# Fitting a minibinder to an autophagy-related protein

The surface this binder covers is built around an exposed strand, with hydrophobic side chains on either side and a rim rich in lysines. Beside it lies a helix that mixes oily and charged residues. The target is an autophagy-related protein from a viral metagenome, and the 81-residue minibinder lays its N-terminal loop along the strand while resting two helices against the neighboring helix.

The target sequence: MASIPTGNYRKNVPFDERKLKASLILKQHSDRIPVVVECSEQLQSMHPLKKNKFIVPFELTLAQFIFVIRKHMKLDPSYAIFIFINNKLHPTTAIMGDLYAGQKDEDGFMYLDVFQESTFGTKMNLNK

The starting binder: NPPGIIDMEEYRMTEKEFREFLKEAAELIRKEKALAKKGKKAAKERKQVQRQVRAALEILKEDAKDNPEKQRLLKEFLAAQ

In silico complex, binder last:
């Protein structure tokens, strides 16, 4: 069974397979980076993200990529989401390739965690 | 829309890339077999290489799933191992 539920790549695919896949992508697309978008179960059930794994141009800004995520989730313009990478917010003007260099996982993928506004407030309170 | 974003689930290796990766998988399998002949002294390294072999085969299987020529190449490769 090839497909794995959104948000479960690290849980359902062995590390060696993920690492080998990332290395192949980087070899075959030297101008791009491999990115996985992870949504909470609640967010996924309300606004499903069917396609959550991407090969992203190095020069794309985080803001441009967030626009793509919002489009795939069919979000109303008033619906707020926040993107965390390694549990930190990053400037939306940041270049995805630069974020990748500093934030990639040991398996070679960069993981983006998507939170809705109400969940974001809860996340901030838990970090007190 | 920003140009050049590729959906990873729809990306497929070219036939040339697939054949090159088959060669890499063959080298991993040969390494695993050589370590098997060394017995218990090489057991840890063998197990690591076995994981790498399984990873390569899963990637090949997924890449080939909708391509009859790749499926034929993979079947012939596996039969030869």
């Amino acid at each position: 069974m090839a497909s794995i539920p959104t948000g479960n790549y690290r849980k359902n695919v062995p590390f060696d397979e993920r690492k080998l896949k990332a290395s192949l992508i980087l070899k075959q697309h030297s101008d791009r980076i491999p990115v996985v978008v992870e949504c909470s179960e609640q967010l996924q059930s309300m606004h499903p993200l069917k396609k959550n794994k991407f090969i992203v141009p190095f020069e794309l800004t985080l803001a441009q990529f967030i626009f793509v995520i919002r489009k795939h989730m069919k979000l109303d313009p008033s619906y707020a989401i926040f993107i965390f990478i390694n549990n930190k917010l990053h400037p939306t003007t940041a270049i995805m390739g630069d974020l990748y260099a500093g934030q990639k996982d040991e398996d070679g993928f960069m993981y983006l965690d998507v939170f809705q506004e109400s969940t974001f407030g809860t996340k901030m309170n838990l970090n007190k | 829309n920003p140009p050049g974003i590729i959906d990873m689930e729809e990306y497929r290796m070219t036939e040339k890339e697939f054949r090159e990766f088959l060669k890499e998988a063959a080298e991993l399998i040969r390494k695993e077999k050589a370590l098997a002949k060394k017995g218990k002294k090489a057991a840890k390294e063998r197990k690591q290489v076995q994981r790498q072999v399984r990873a390569a085969l899963e990637i090949l299987k997924e890449d080939a799933k909708d391509n009859p020529e790749k499926q034929r190449l993979l079947k012939e490769f596996l039969a030869a191992q």

Nothing here is measured: every structure and outcome comes from a model that predicts structures. Each design applies script-chosen edits to the running best, initially the starting binder, and the edits carry forward only if the design ranks higher.

## Along the target's helix

The first edit is p.Tyr11Ser. Tyr11, in the binder's loop, hydrogen-bonds to target Gln28 and leans on target His29 and Ile55. The design ranks about level with the running best. Ser11 gives up those contacts but hydrogen-bonds to target His29, while binder Glu17 forms a hydrogen bond to target Gln28. The new polar contacts may offset the missing ring.

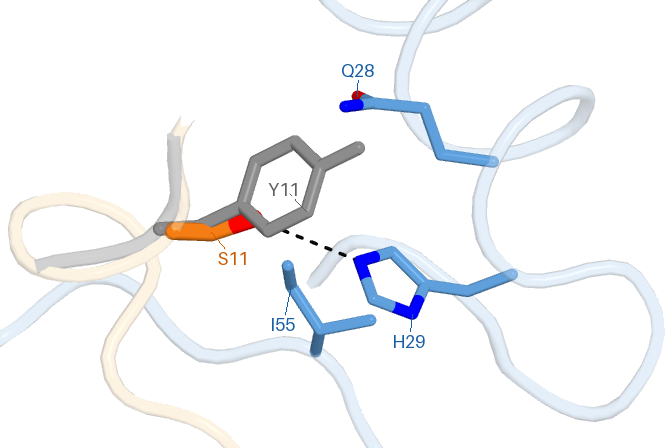
The p.Tyr11Ser edit beside target Gln28, His29 and Ile55, with the old side chain in gray, the new one in orange and target residues in blue. Only one of the repeated predictions is pictured each time, with dashes for its possible hydrogen bonds; only those that persist from model to model count as bonds in the text.

On the binder's second helix, p.Ile59Val changes a residue that sits against target Glu17, Leu20, Lys21 and Leu24. This edit is predicted to diminish binding. Valine, one carbon smaller, reaches only target Leu20, which suggests that isoleucine's extra length helps fill the space between the helices.

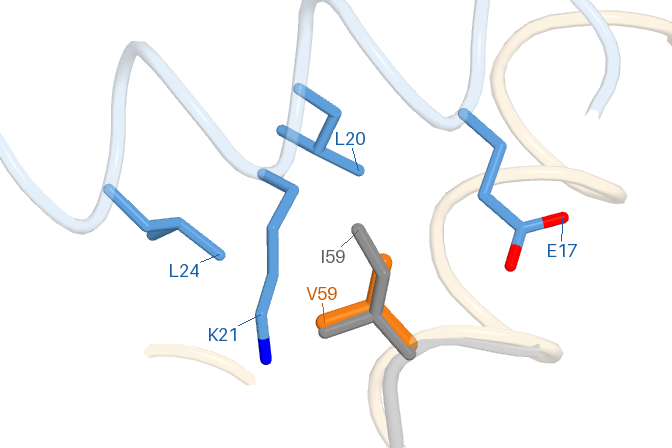
The p.Ile59Val edit with target Glu17, Leu20, Lys21 and Leu24.

## The central strand and the interface margins

Next comes p.Asn1Gln + p.Met8Glu. Binder Asn1 only grazes target Phe67 and Lys71. Met8, in the same loop, nestles among target Ile25, Pro34, Lys53, Phe54, Ile55 and Phe109, and its backbone hydrogen-bonds to that of Lys53. The design scores far below the running best, and the model cannot place it reliably. A plausible cause is the cost of putting a charge in a largely hydrophobic pocket, though this pair alone cannot separate the edits.

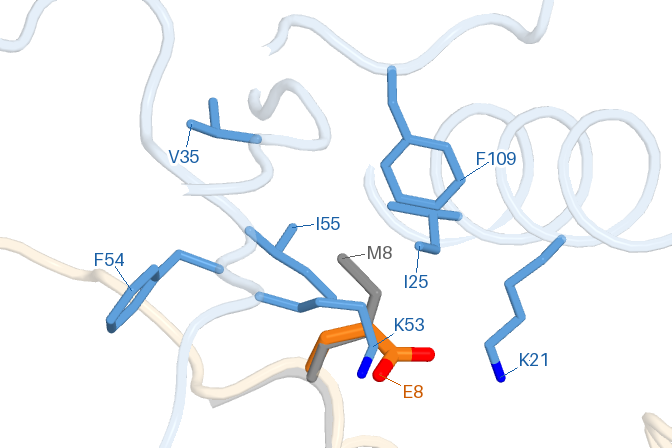
The p.Met8Glu edit among target residues including Ile25, Lys53, Ile55 and Phe109.

Taken alone, p.Asn1Gln alters just that light contact with target Phe67 and Lys71. Predicted binding is essentially unchanged. Gln1 still brushes target Lys71, so the previous loss points to Glu8, at least in the starting sequence.

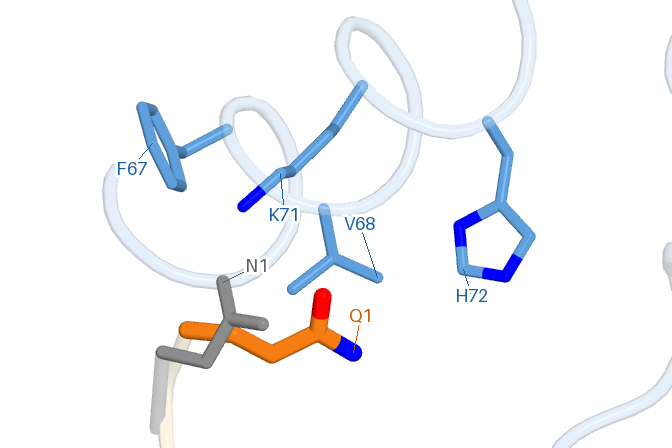
The p.Asn1Gln edit near target Phe67, Val68, Lys71 and His72.

The edit p.Glu62Asp shortens a residue in the binder's second helix that has no lasting contact with the target. The ranking holds steady. Asp62 finds no regular partner either, and keeping the same charge outside the interface probably changes little.

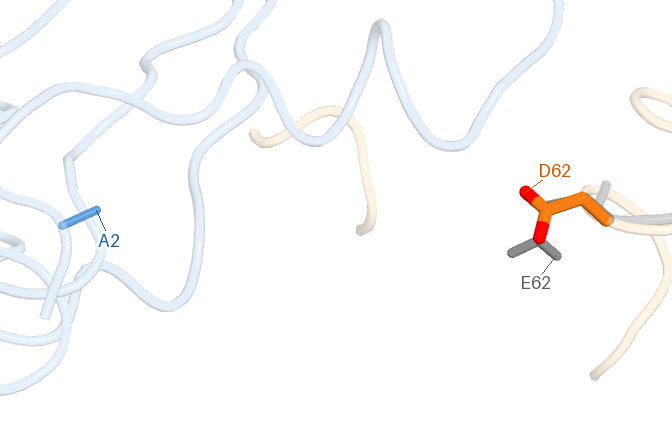
The p.Glu62Asp edit shown with target Ala2.

In p.Asp7Glu + p.Lys65Met, the binder's loop residue Asp7 starts with a salt bridge to target Lys51, while Lys65 on its second helix has no stable partner. This design roughly ties with the running best. Glu7 keeps the bridge, reaches target Phe54 and hydrogen-bonds to target His72. The contacts do not explain why those additions bring no gain.

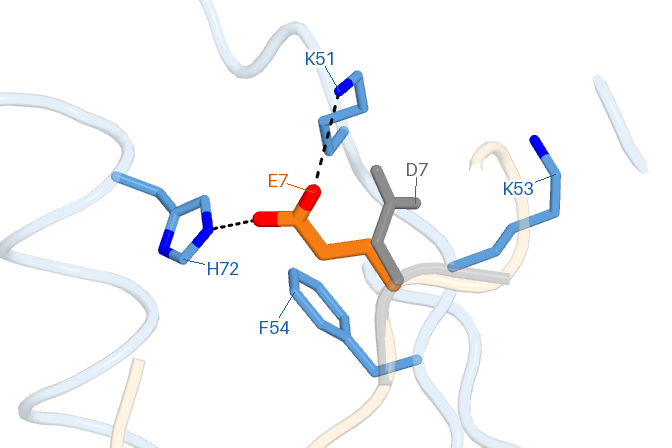
The p.Asp7Glu edit with target Lys51, Lys53, Phe54 and His72.

The pair p.Met8Ile + p.Ala56Pro replaces the binder's pocket-filling methionine and a second-helix alanine that skims target Leu20. It ranks far lower, with no dependable binding arrangement. Isoleucine branches near the backbone and may fit the pocket poorly, while proline lacks the amide hydrogen that a helix needs. Either or both could be responsible.

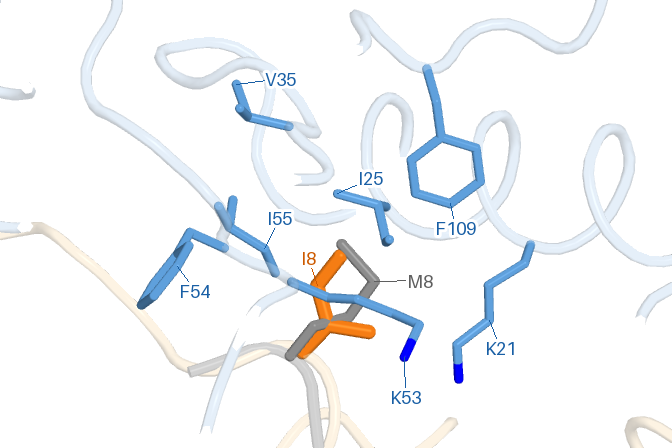
The p.Met8Ile edit among target residues including Ile25, Phe54, Ile55 and Phe109.

With p.Asn1Gln + p.Met8Glu + p.Tyr11Leu, the edits fall on the binder's loosely held tip, its pocket methionine and the tyrosine lying against target His29 and Ile55. The design comes out far behind in the prediction, and its position on the target is uncertain. That fits the earlier trouble with Glu8 and leaves the effect of Leu11 unknown.

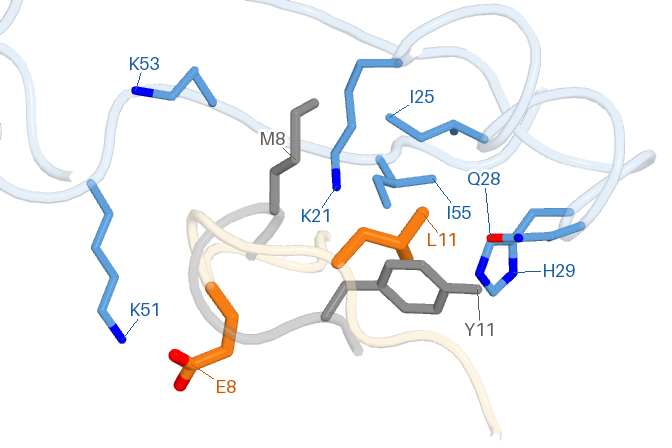
The p.Met8Glu + p.Tyr11Leu edits laid onto the earlier design's pose, near target Ile25, His29, Lys53 and Ile55.

## Around target Phe54 and Val68

The design p.Pro2Ile + p.Ile5Met + p.Ile6Thr reworks the start of the binder's loop. Pro2 touches target Leu60 and Val68, and Ile5 sits among target Phe54, Leu60, Phe65 and Val68. Binder Ile6 lies against target Arg32 and Ile55, pairing with the latter's backbone. Together the edits score below the running best.

Ile2 adds target Gln64, Met5 trades target Leu60 for Pro57, and Thr6 keeps the backbone bond but loses the side-chain packing. That loss or the altered fit at position 5 may explain the decline, but neither is isolated.

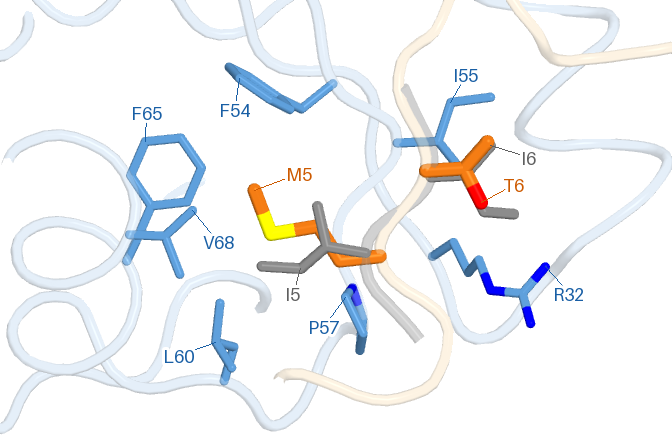
The p.Ile5Met + p.Ile6Thr edits with target Arg32, Phe54, Ile55, Pro57, Leu60, Phe65 and Val68.

In p.Asn1His + p.Ile5Ser + p.Phe21Leu, the binder's tip and pocket-bound Ile5 change along with Phe21, which rests on target Leu20 and Leu24 from the binder's first helix. The combination is predicted to diminish binding sharply, and no trustworthy complex emerges. Small, polar serine would leave the hydrophobic pocket poorly filled, making it the likeliest suspect.

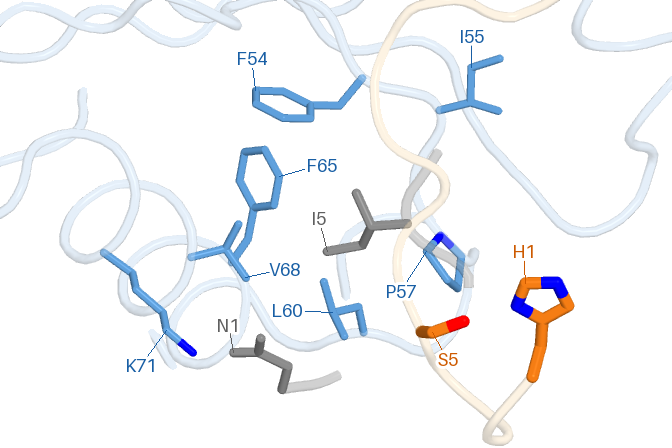
The p.Asn1His + p.Ile5Ser edits laid onto the earlier design's pose, near target Phe54, Leu60, Phe65, Val68 and Lys71.

The design p.Pro2Asp + p.Phe21Leu + p.Arg30Lys replaces the proline on target Leu60 and Val68, the same phenylalanine, and a first-helix arginine with no consistent target contact. It ranks higher and becomes the running best, carrying all three edits forward.

Asp2 forms a salt bridge with target Lys71, Leu21 only grazes its old partners, and Lys30 remains unengaged. The bridge is the most plausible source of the gain, although it is not tested alone. Leu21 is tolerated here, adding to the suspicion of Ser5 in the previous design.

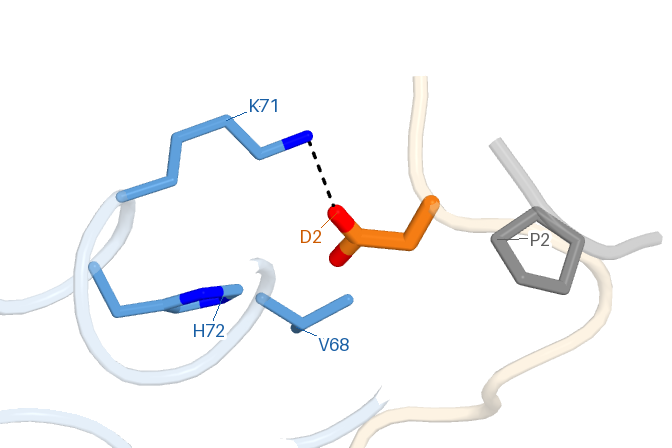
The p.Pro2Asp edit near target Val68, Lys71 and His72, with the old binder laid onto the new pose.

## The lysines along the strand

The edit p.Asp7Phe puts an aromatic ring in place of the acid that pairs with target Lys51. It is predicted to boost binding and joins the running best. Phe7 lies against target Lys51, Phe54 and His72, while binder Glu9 gains contact with target Lys51 and a hydrogen bond to the backbone of target Asn52. Lysine offers a long hydrocarbon stem as well as a charge, and with aromatic neighbors this site seems to suit a ring better than either acid tried.

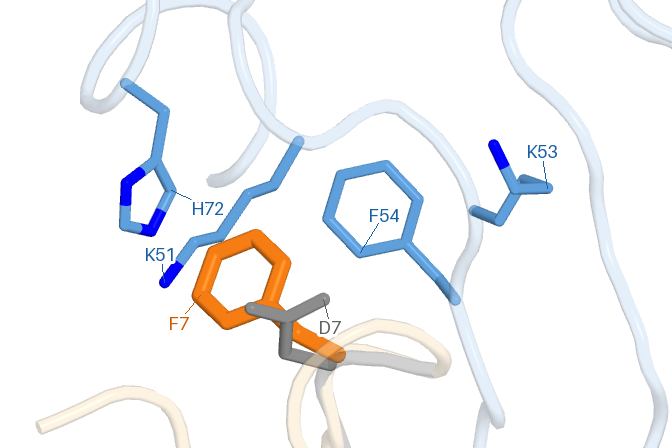
The p.Asp7Phe edit with target Lys51, Lys53, Phe54 and His72.

Next is p.Glu9Arg + p.Ala55Tyr. Binder Glu9 touches target Lys51, forms a salt bridge with target Lys53 and hydrogen-bonds to the nearby backbone. Ala55, on the binder's second helix, sits against target Asp16 and Glu17. The design scores far below the running best, and the model finds no convincing placement. Arginine may be repelled by the lysines, tyrosine may be too bulky for alanine's space, or both.

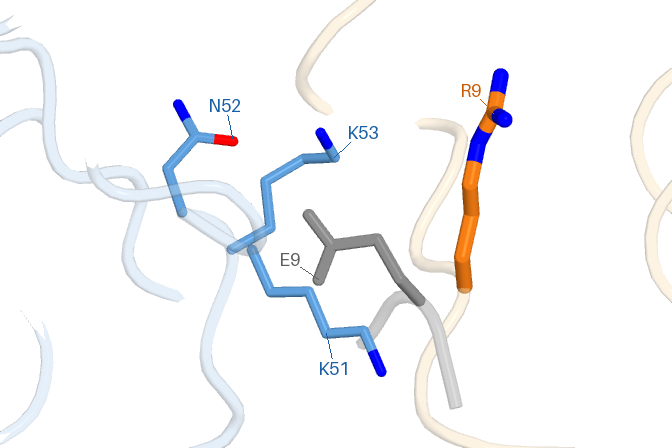
The p.Glu9Arg edit laid onto the earlier design's pose, beside target Lys51, Asn52 and Lys53.

The combination p.Met8Glu + p.Glu9Ser + p.Glu58Arg redistributes charge. Binder Met8 now contacts target Lys21, Ile25, Lys53 and Phe109, Glu9 pairs with target Lys53, and Glu58 on the second helix sits near the like-charged target Glu17. The design comes out about even, so the running best stays.

Glu8 keeps the backbone bond and forms salt bridges with target Lys21 and Lys53. Ser9 makes little contact, and Arg58 pairs with target Glu17. Glutamate at position 8 can therefore be tolerated, perhaps when lysines at the pocket's rim balance its charge. The accompanying edits or those already carried forward may make that possible.

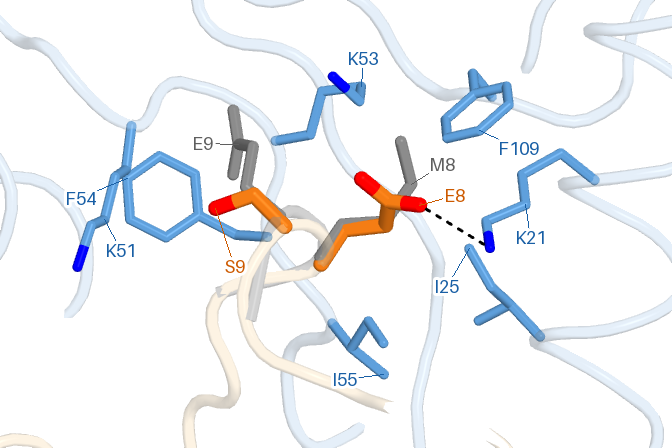
The p.Met8Glu + p.Glu9Ser edits with target residues including Lys21, Ile25, Lys51 and Lys53.

## Around target His29 and Arg32

In p.Glu10Asp + p.Tyr11Phe, binder Glu10 begins in a salt bridge with target Lys51, and Tyr11 rests on target His29 and Ile55. The pair comes out ahead in the prediction, and both edits are kept.

Asp10 has no steady partner, but Phe11 spreads across target Leu24, Ile25, Gln28, His29 and Ile55. Binder Arg12 and Glu17 gain hydrogen bonds to target Gln28, while Glu9 loses its bonds to the target backbone. Removing the hydroxyl probably lets the ring settle onto more hydrophobic surface, though Asp10 may also contribute.

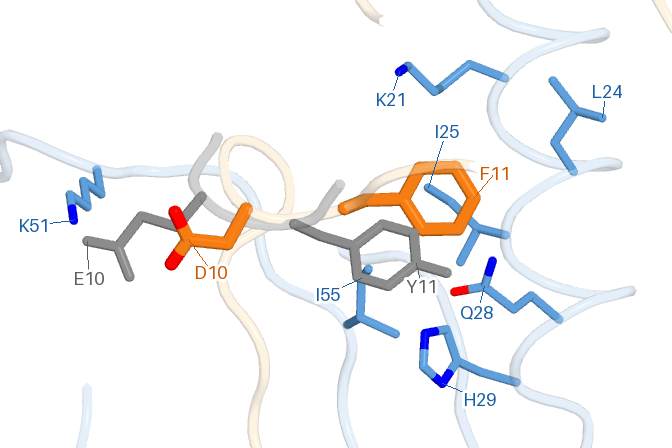
The p.Glu10Asp + p.Tyr11Phe edits with target residues including Leu24, Ile25, Gln28, His29 and Lys51.

The design p.Gly4Tyr + p.Ile6Phe + p.Gln48Leu changes a loop glycine whose backbone bonds to target Arg32, the isoleucine on target Arg32 and Ile55, and a second-helix glutamine that brushes target Asp16. It ranks lower than the running best.

The backbone bonds survive, Tyr4 adds target Pro57, and Phe6 adds target His29. Leu48 makes no lasting contact, and binder Asp2 loses a hydrogen bond to target His72. The contacts give no clear explanation, although the bulky rings might strain the loop.

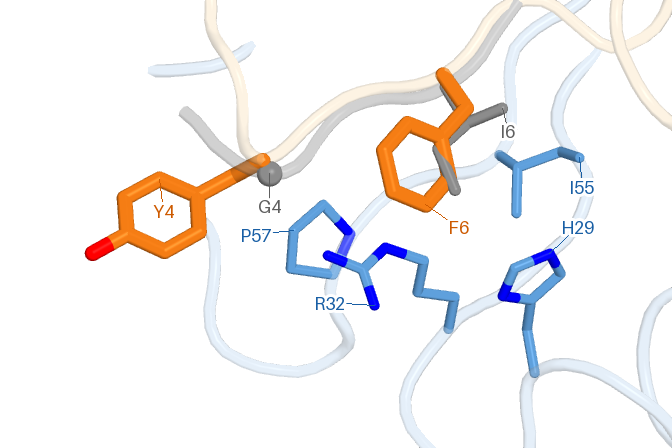
The p.Gly4Tyr + p.Ile6Phe edits with target His29, Arg32, Ile55 and Pro57.

## The whole interface

The best design overall carries p.Pro2Asp + p.Asp7Phe + p.Glu10Asp + p.Tyr11Phe + p.Phe21Leu + p.Arg30Lys. It ranks far above the starting binder, and its interface is predicted with confidence.

Its sequence: NDPGIIFMEDFRMTEKEFRELLKEAAELIKKEKALAKKGKKAAKERKQVQRQVRAALEILKEDAKDNPEKQRLLKEFLAAQ

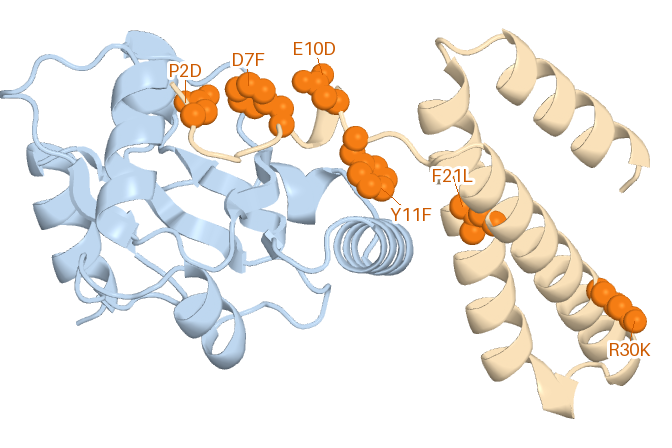
The final complex, with the target in pale blue, the binder in pale orange and side chains that differ from the start as orange spheres.

The predictions favor a binder loop that pairs with the target's strand through the backbone at positions 6 and 8 and presents hydrophobic side chains around it: Ile5 and Met8 in the flanking pockets, Ile6 over target Ile55, and phenylalanines at 7 and 11. At the rim, the favored design sets acids at binder positions 2 and 9 against target lysines. Its second helix pairs Arg51 with target Asp16, keeps a small Ala55 and uses the full reach of Ile59.

The predictions disfavor shortening binder Ile59, and they accept glutamate at 8 only in a sequence altered elsewhere. Designs with several edits also suggest avoiding small polar residues at 5 and 6, rings at 4, 6 and 55, a positive charge at 9 and proline within the second helix, although none of these is tested alone.